# A nanobody interface on a 2'-5' RNA ligase related enzyme

A glutamate projects from a helix amid hydrophobic side chains on the 2'-5' RNA ligase related enzyme of Thermoproteus tenax. The site around it is the target of the nanobody examined here. All structures are models, and every effect on binding is calculated rather than measured.

Target sequence: MEGFRPVKPHITLLKLRRPIETTVSARRFLATLGEVVILPSRSKPRFIALEAKPYSDFLSLRRALEVAVGGSLEERYIEFRPHATLYSVRLKRPSEDELEPALREAASLRGFSFEVREVHLVDTTGGEYKSLRSIKLA

Starting nanobody: QVQLQESGGGLVQPGGSLRLSCAASGSILNVNSVGWYRQAPGKQREPVAISRIGFGILYAEPVKGRFTISRDNAQNKVYLQMNSLKPEDTAVYYCWLFDRKAKTDSWGQGTQVTVSS

In silico complex, binder last:
């Protein structure tokens, strides 16, 4: 799919105004990739992603991180929807015939499970995801 | 649309090994995504191993370190090497690919793998 570029799979928990050194106490948990979603919306498709479940474990992790980073938070997402981003949409206005196959290909990861073992502070200013540090979960 | 045929399934004791093969009816050079899924009795089909251009190879947590997916573009084949097999691996295994020309996925008919002591 020429109009749909793979990105390094990642799940964004928070966005920070600046780097911060902190610790967090949170437990490891098993996560599963769910249904395909288009972000921010189907009418403005910028990314193709999979839901990351369960919502409750990701929400708890996010809440612990919010406390740990305090005033360093940047403007939050409109709604917390834990997701793993898979493709960036390179087409300005993809047709349904272009979009549907990309969604079907992305859906192949539905049902994959993985253990959430650490969180990373990531610098994206260089056009790549560069992990600056990590915090292991208990 | 590319047609897929699995082979290599069978009955094996715990701790044993099997190598599954998937023959494609046409070229897989333009195939971005290939993989193996499995369906155990009473369960939904689940991904086992998927190889995607740009992502590398993803393995389901229960099979990491034991299973290896590979592909041979020249012979239009996809393989799943399964080592250290466990009874929990008992399932019908399906070869899968996403056909970019047809803009849809293709599935094999499946091959039974039974791991029994």
């Amino acid at each position: 799919m020429e109009g749909f570029r793979p990105v390094k799979p990642h799940i964004t928990l928070l966005k920070l105004r600046r780097p911060i050194e902190t610790t967090v106490s949170a437990r490891r948990f098993l996560a599963t990739l769910g249904e395909v979603v288009i972000l921010p919306s189907r009418s403005k498709p910028r990314f193709i992603a999979l839901e990351a479940k369960p919502y409750s474990d990701f929400l708890s992790l996010r809440r612990a991180l919010e406390v740990a980073v305090g005033g360093s938070l940047e403007e939050r997402y409109i709604e917390f929807r834990p997701h793993a981003t898979l493709y960036s949409v390179r087409l300005k206005r993809p047709s349904e015939d272009e979009l549907e196959p990309a969604l079907r290909e992305a859906a192949s990861l539905r049902g994959f499970s993985f253990e959430v073992r650490e969180v990373h502070l990531v610098d994206t200013t260089g056009g790549e995801y560069k992990s600056l540090r990590s915090i292991k979960l208990a | 649309q590319v047609q897929l045929q699995e082979s290599g399934g069978g009955l094996v004791q715990p701790g044993g090994s099997l190598r599954l093969s998937c023959a494609a009816s046409g070229s897989i050079l333009n195939v971005n995504s290939v993989g193996w899924y499995r369906q155990a009795p009473g369960k939904q089909r689940e991904p086992v191993a998927i190889s995607r251009i740009g992502f590398g190879i993803l393995y389901a947590e229960p099979v990491k370190g034991r299973f290896t997916i590979s592909r041979d573009n020249a012979q239009n084949k996809v393989y799943l090497q399964m080592n250290s097999l466990k009874p929990e691996d008992t399932a019908v295994y399906y070869c899968w690919l996403f056909d970019r020309k047809a803009k849809t996925d293709s599935w094999g008919q499946g091959t039974q793998v039974t791991v029994s002591s």

Numbering is sequential along each chain and follows no antibody scheme. The glutamate, target E105, initially accepts hydrogen bonds from binder N32 and S33 in CDR1. CDR3 lies against the same helix, while CDR2 stretches from the target's N-terminal loop to its F112. Each mutant is built on and compared with the baseline, the best design so far.

## Contacts along the helix

The mutant S33R/R52N/I53W/W96N underperforms in silico and has no reliable pose. It replaces binder S33 and R52, which hydrogen bond to target E105 and Y87, and W96, which rests on target S108. Binder I53 has no stable contact to lose. Disrupted hydrogen bonding and a smaller packing surface could both contribute.

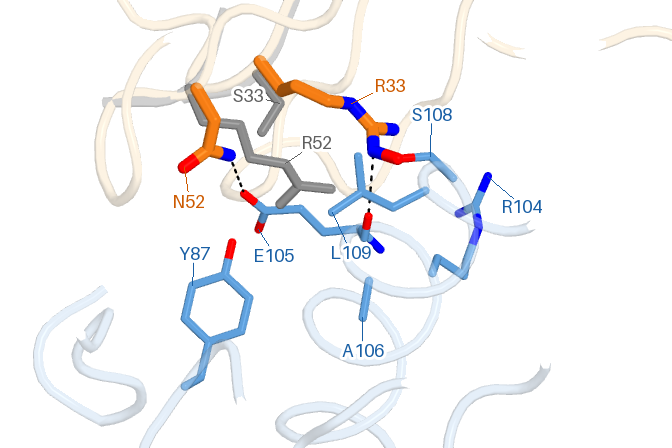
R52N and S33R near target Y87 and E105, with old side chains in gray, new ones in orange and target residues in blue. These views use one predicted model apiece and draw its polar contacts as dashes; the description keeps to bonds found in a majority of the models.

With R52A/Y59F/F98M/R100H, predicted affinity is far lower. Alanine cannot reproduce the bond from binder R52 to target Y87, and methionine replaces the ring that F98 lays across target M1, P101, R104 and E105. Binder R100 also touches target M1, while Y59 is peripheral. No dependable pose emerges to show which change matters.

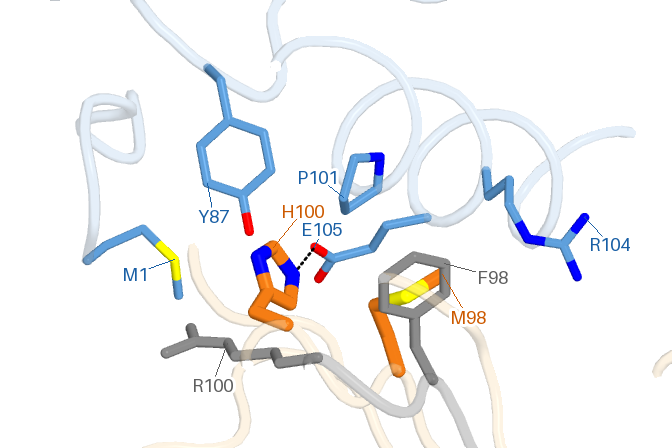
F98M and R100H beside target M1, P101, R104 and E105.

L58E/Y59F/R100M/D105S also underperforms by a wide margin, with its placement uncertain. Binder L58 sits against target L109 and F112, a nonpolar patch where a carboxylate is probably costly. The other three positions have only limited contacts, but their effects cannot be separated.

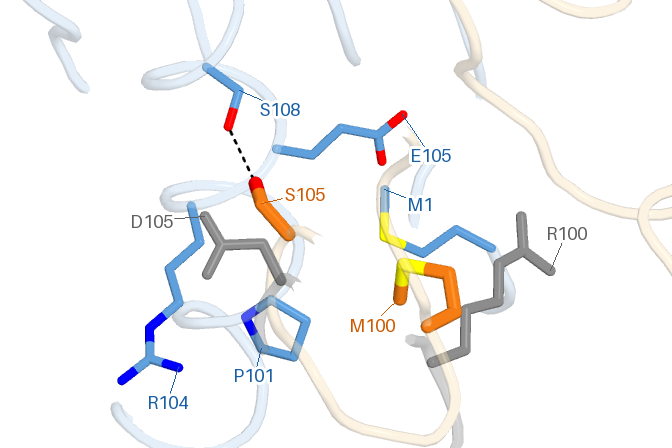
R100M and D105S near target M1, P101 and R104.

For I50F/F98H, predicted affinity falls steeply, and no convincing complex forms. Binder I50 fits against target S108, L109 and F112, where a rigid ring may be too bulky, and histidine puts a more polar group over target P101. The starting design remains the baseline.

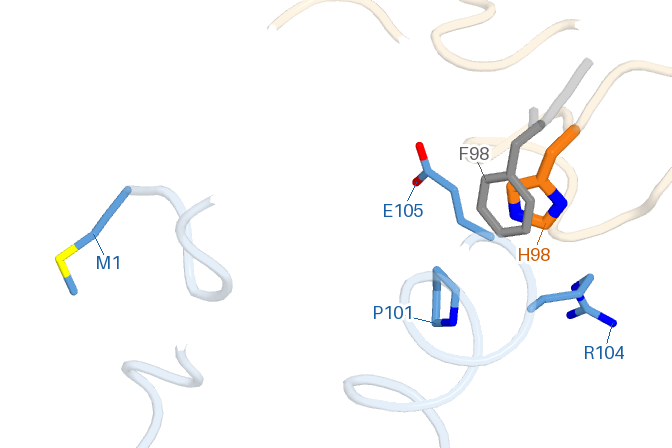
F98H against target M1, P101, R104 and E105.

## The target's N-terminal segment and its neighbours

F55Y/K103T outperforms the baseline in silico and replaces it. In CDR2, binder F55 touches target P6 and V7; tyrosine instead reaches P6, P9, L86 and Y87 and hydrogen bonds to the L86 backbone. In CDR3, T103 retains the lysine's contact with target P101, adds target E100, and bonds through its backbone to target R104. Either substitution could supply the gain.

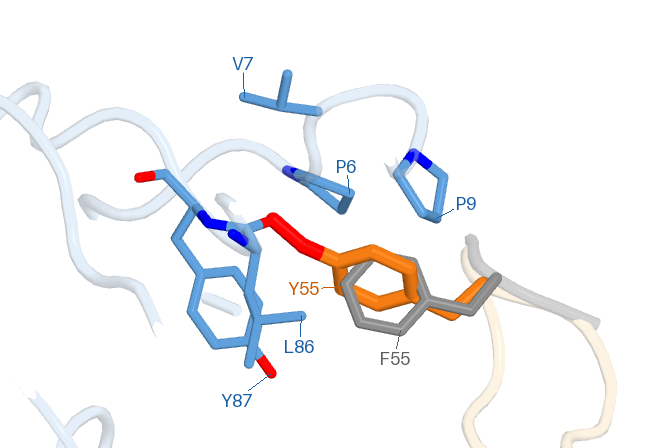
F55Y among target P6, V7, P9, L86 and Y87.

Predicted affinity is higher again for Y55V/R100F, which becomes the baseline. Binder V55 settles on target P6, V7 and K8, giving up the tyrosine's hydrogen bond, while binder R52 now bonds to the backbone of target V7 and L86. Whereas binder R100 touches only target M1, phenylalanine nestles among M1, F4, Y87, P101 and A102. This largely nonpolar cluster should suit an aromatic ring, although the two substitutions share the credit.

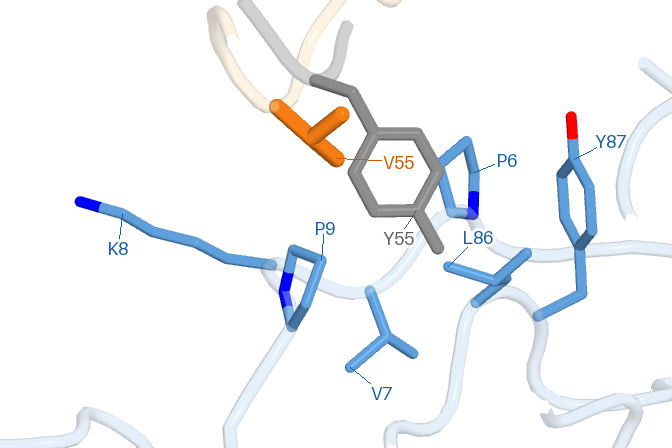
Y55V beside target P6, V7, K8 and L86.

The pair F98L/T103K underperforms in silico. Binder L98 keeps target P101 and E105 but loses R104. The restored K103 only grazes the helix, without the threonine's packing or backbone bond. These looser CDR3 contacts may outweigh a new salt bridge between binder R52 and target E105.

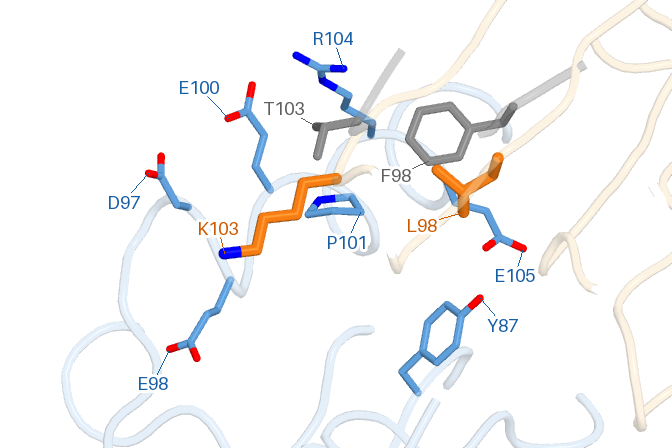
F98L and T103K near target D97, P101, R104 and E105.

R52F/L58V/Y59W/F98W has a much lower predicted affinity and no trustworthy pose. Phenylalanine cannot donate the hydrogen bonds that binder R52 makes to the target backbone, and valine shortens the side chain resting on target P9 and F112. The two tryptophans add bulk that may be hard to accommodate.

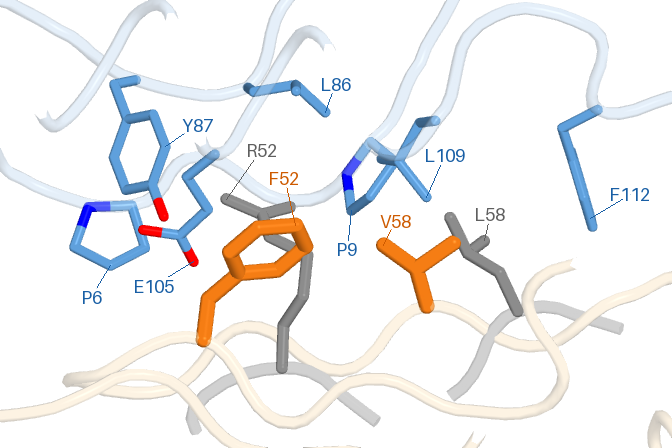
R52F and L58V near target P9, L86, Y87 and F112.

## The CDR3 face and its flanking loops

N32D/T104S leaves predicted affinity essentially unchanged, and the baseline stays. Binder position 32 lies against target M1 as either asparagine or aspartate, and position 104 only brushes target R104 as either threonine or serine. Both substitutions roughly preserve size and contacts.

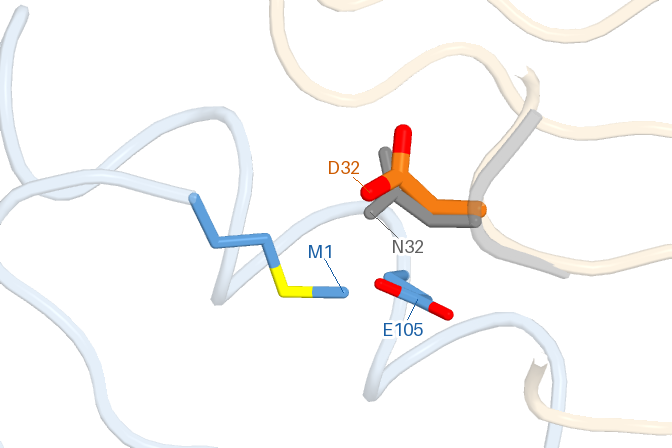
N32D beside target M1 and E105.

Predicted affinity is lower with Y59K/F98L. Binder position 59 stays marginal, but L98 retains only target E105, losing P101 and R104. Binder Y37 gains contact with target S108, yet I50 leaves target L109 and F112, and W96 leaves S108. The cost may thus extend beyond the substituted positions.

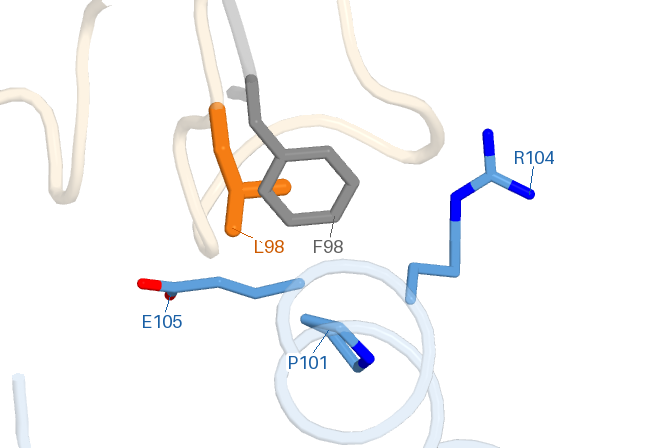
F98L near target P101, R104 and E105.

N32D/F98L/F100R/T103K underperforms heavily in silico. Alongside three previously tried substitutions, it returns a charged arginine to binder position 100, removing the ring from the cluster around target F4 and Y87. That is a plausible cause, though the pose is too uncertain to inspect.

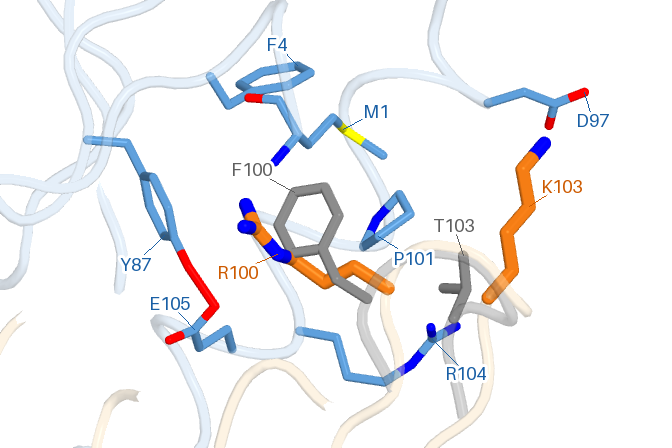
F100R and T103K near target M1, F4, Y87, D97 and P101.

Truncating two binder side chains in I50G/F100A lowers predicted affinity sharply. G50 loses target L109 and scarcely reaches F112, while A100 keeps only target M1. The nanobody shifts, and its R52 trades backbone bonds for contacts with target Y87 and E105. These polar contacts apparently cannot replace the lost hydrophobic packing.

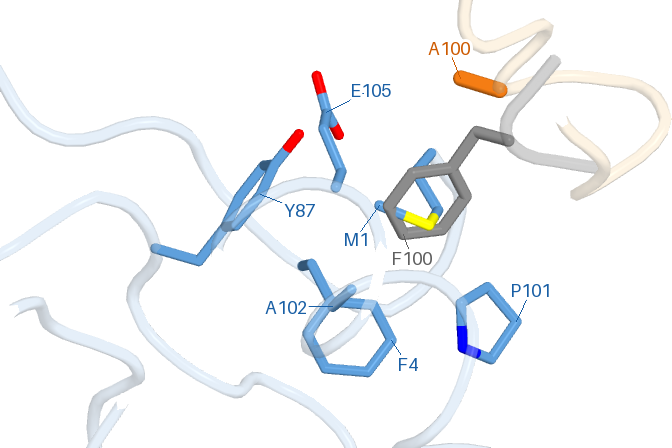
F100A facing target M1, F4, Y87, P101 and A102.

V55F/D105S underperforms the baseline in silico. The ring at binder position 55 exchanges target P6 for P9, and neighbouring R52 loses its bond to the target V7 backbone and its packing on L86. Serine also removes the salt bridge from binder D105 to target R104. Crowding in CDR2, the missing charge pair, or both may be responsible.

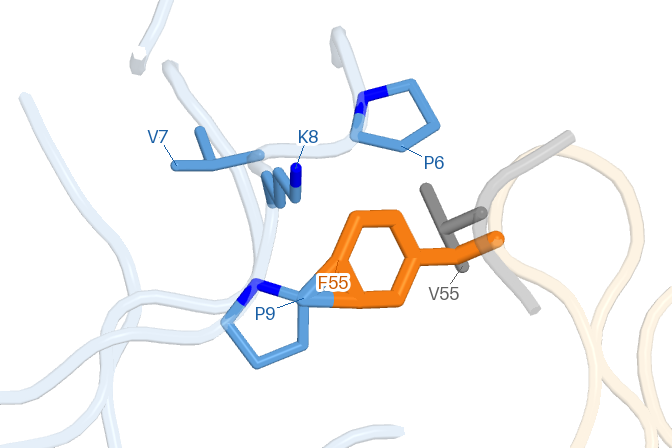
V55F along target P6, V7, K8 and P9.

For F98E/F100N, predicted affinity is far lower, and the nanobody adopts a different pose. Binder E98 leaves the helix to pair with target R28 and R117, while N100 finds no lasting partner. Making both positions polar seems to remove the hydrophobic anchorage of CDR3.

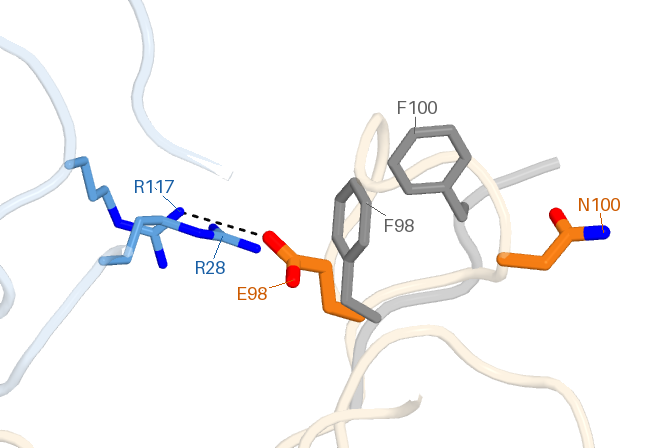
F100N and F98E, with the old binder laid onto the new pose near target R28 and R117.

N30S/N32D/F98L/T103K outperforms the baseline in silico and is adopted. Binder position 30 has no stable contact before or after, and D32 only skims target M1. L98 covers target P101 and E105, while K103 now packs on target D97 and P101 and forms a salt bridge with D97. Since F98L/T103K alone underperforms, the CDR1 pair makes the difference in this context. It may help position the lysine, but its own contacts do not explain how.

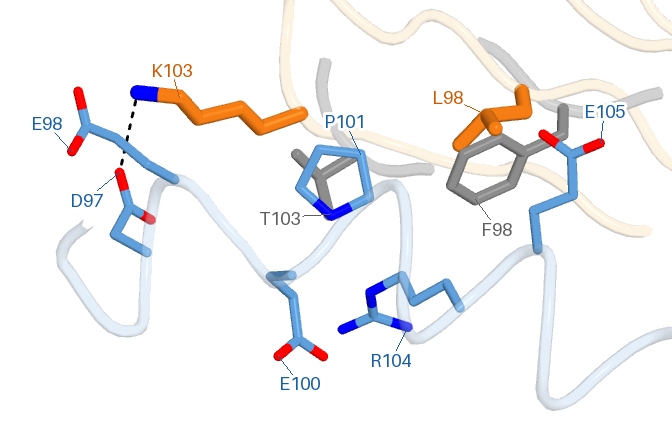
T103K and F98L beside target D97, P101, R104 and E105.

## The interface as a whole

This last mutant is the best overall. It carries N30S/N32D/F55V/F98L/R100F relative to the start, with position 103 back to lysine. Its predicted affinity is far higher than the starting design's, and its modelled interface is moderately confident.

Final nanobody: QVQLQESGGGLVQPGGSLRLSCAASGSILSVDSVGWYRQAPGKQREPVAISRIGVGILYAEPVKGRFTISRDNAQNKVYLQMNSLKPEDTAVYYCWLLDFKAKTDSWGQGTQVTVSS

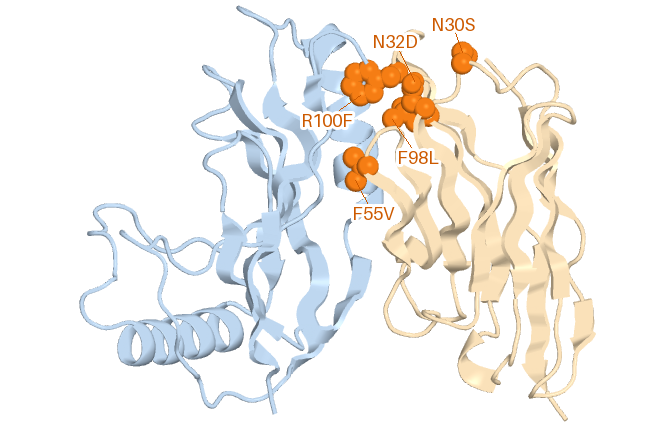
The final complex, with the target in pale blue, the binder in pale orange and side chains that differ from the start as orange spheres.

The predictions favor a hydrophobic centre, with phenylalanine at binder position 100 among target M1, F4, Y87, P101 and A102. Position 98 suits phenylalanine or, in the right context, leucine over target P101 and E105. Binder I50 and L58 provide aliphatic cover for target L109 and F112, and compact V55 sits on the target's N-terminal loop.

Around this centre, the favored design keeps binder R52 bonded to the backbone of target V7 and L86, and both S33 and R52 engaged with target E105. Salt bridges join binder K103, D105 and E61 to target D97, R104 and R117, respectively. Because substitutions are tested in groups, these individual preferences remain inferences. The models argue against shrinking the hydrophobic anchors, making them polar, adding bulk at positions 50 and 98, or replacing R52, even when new polar contacts appear elsewhere.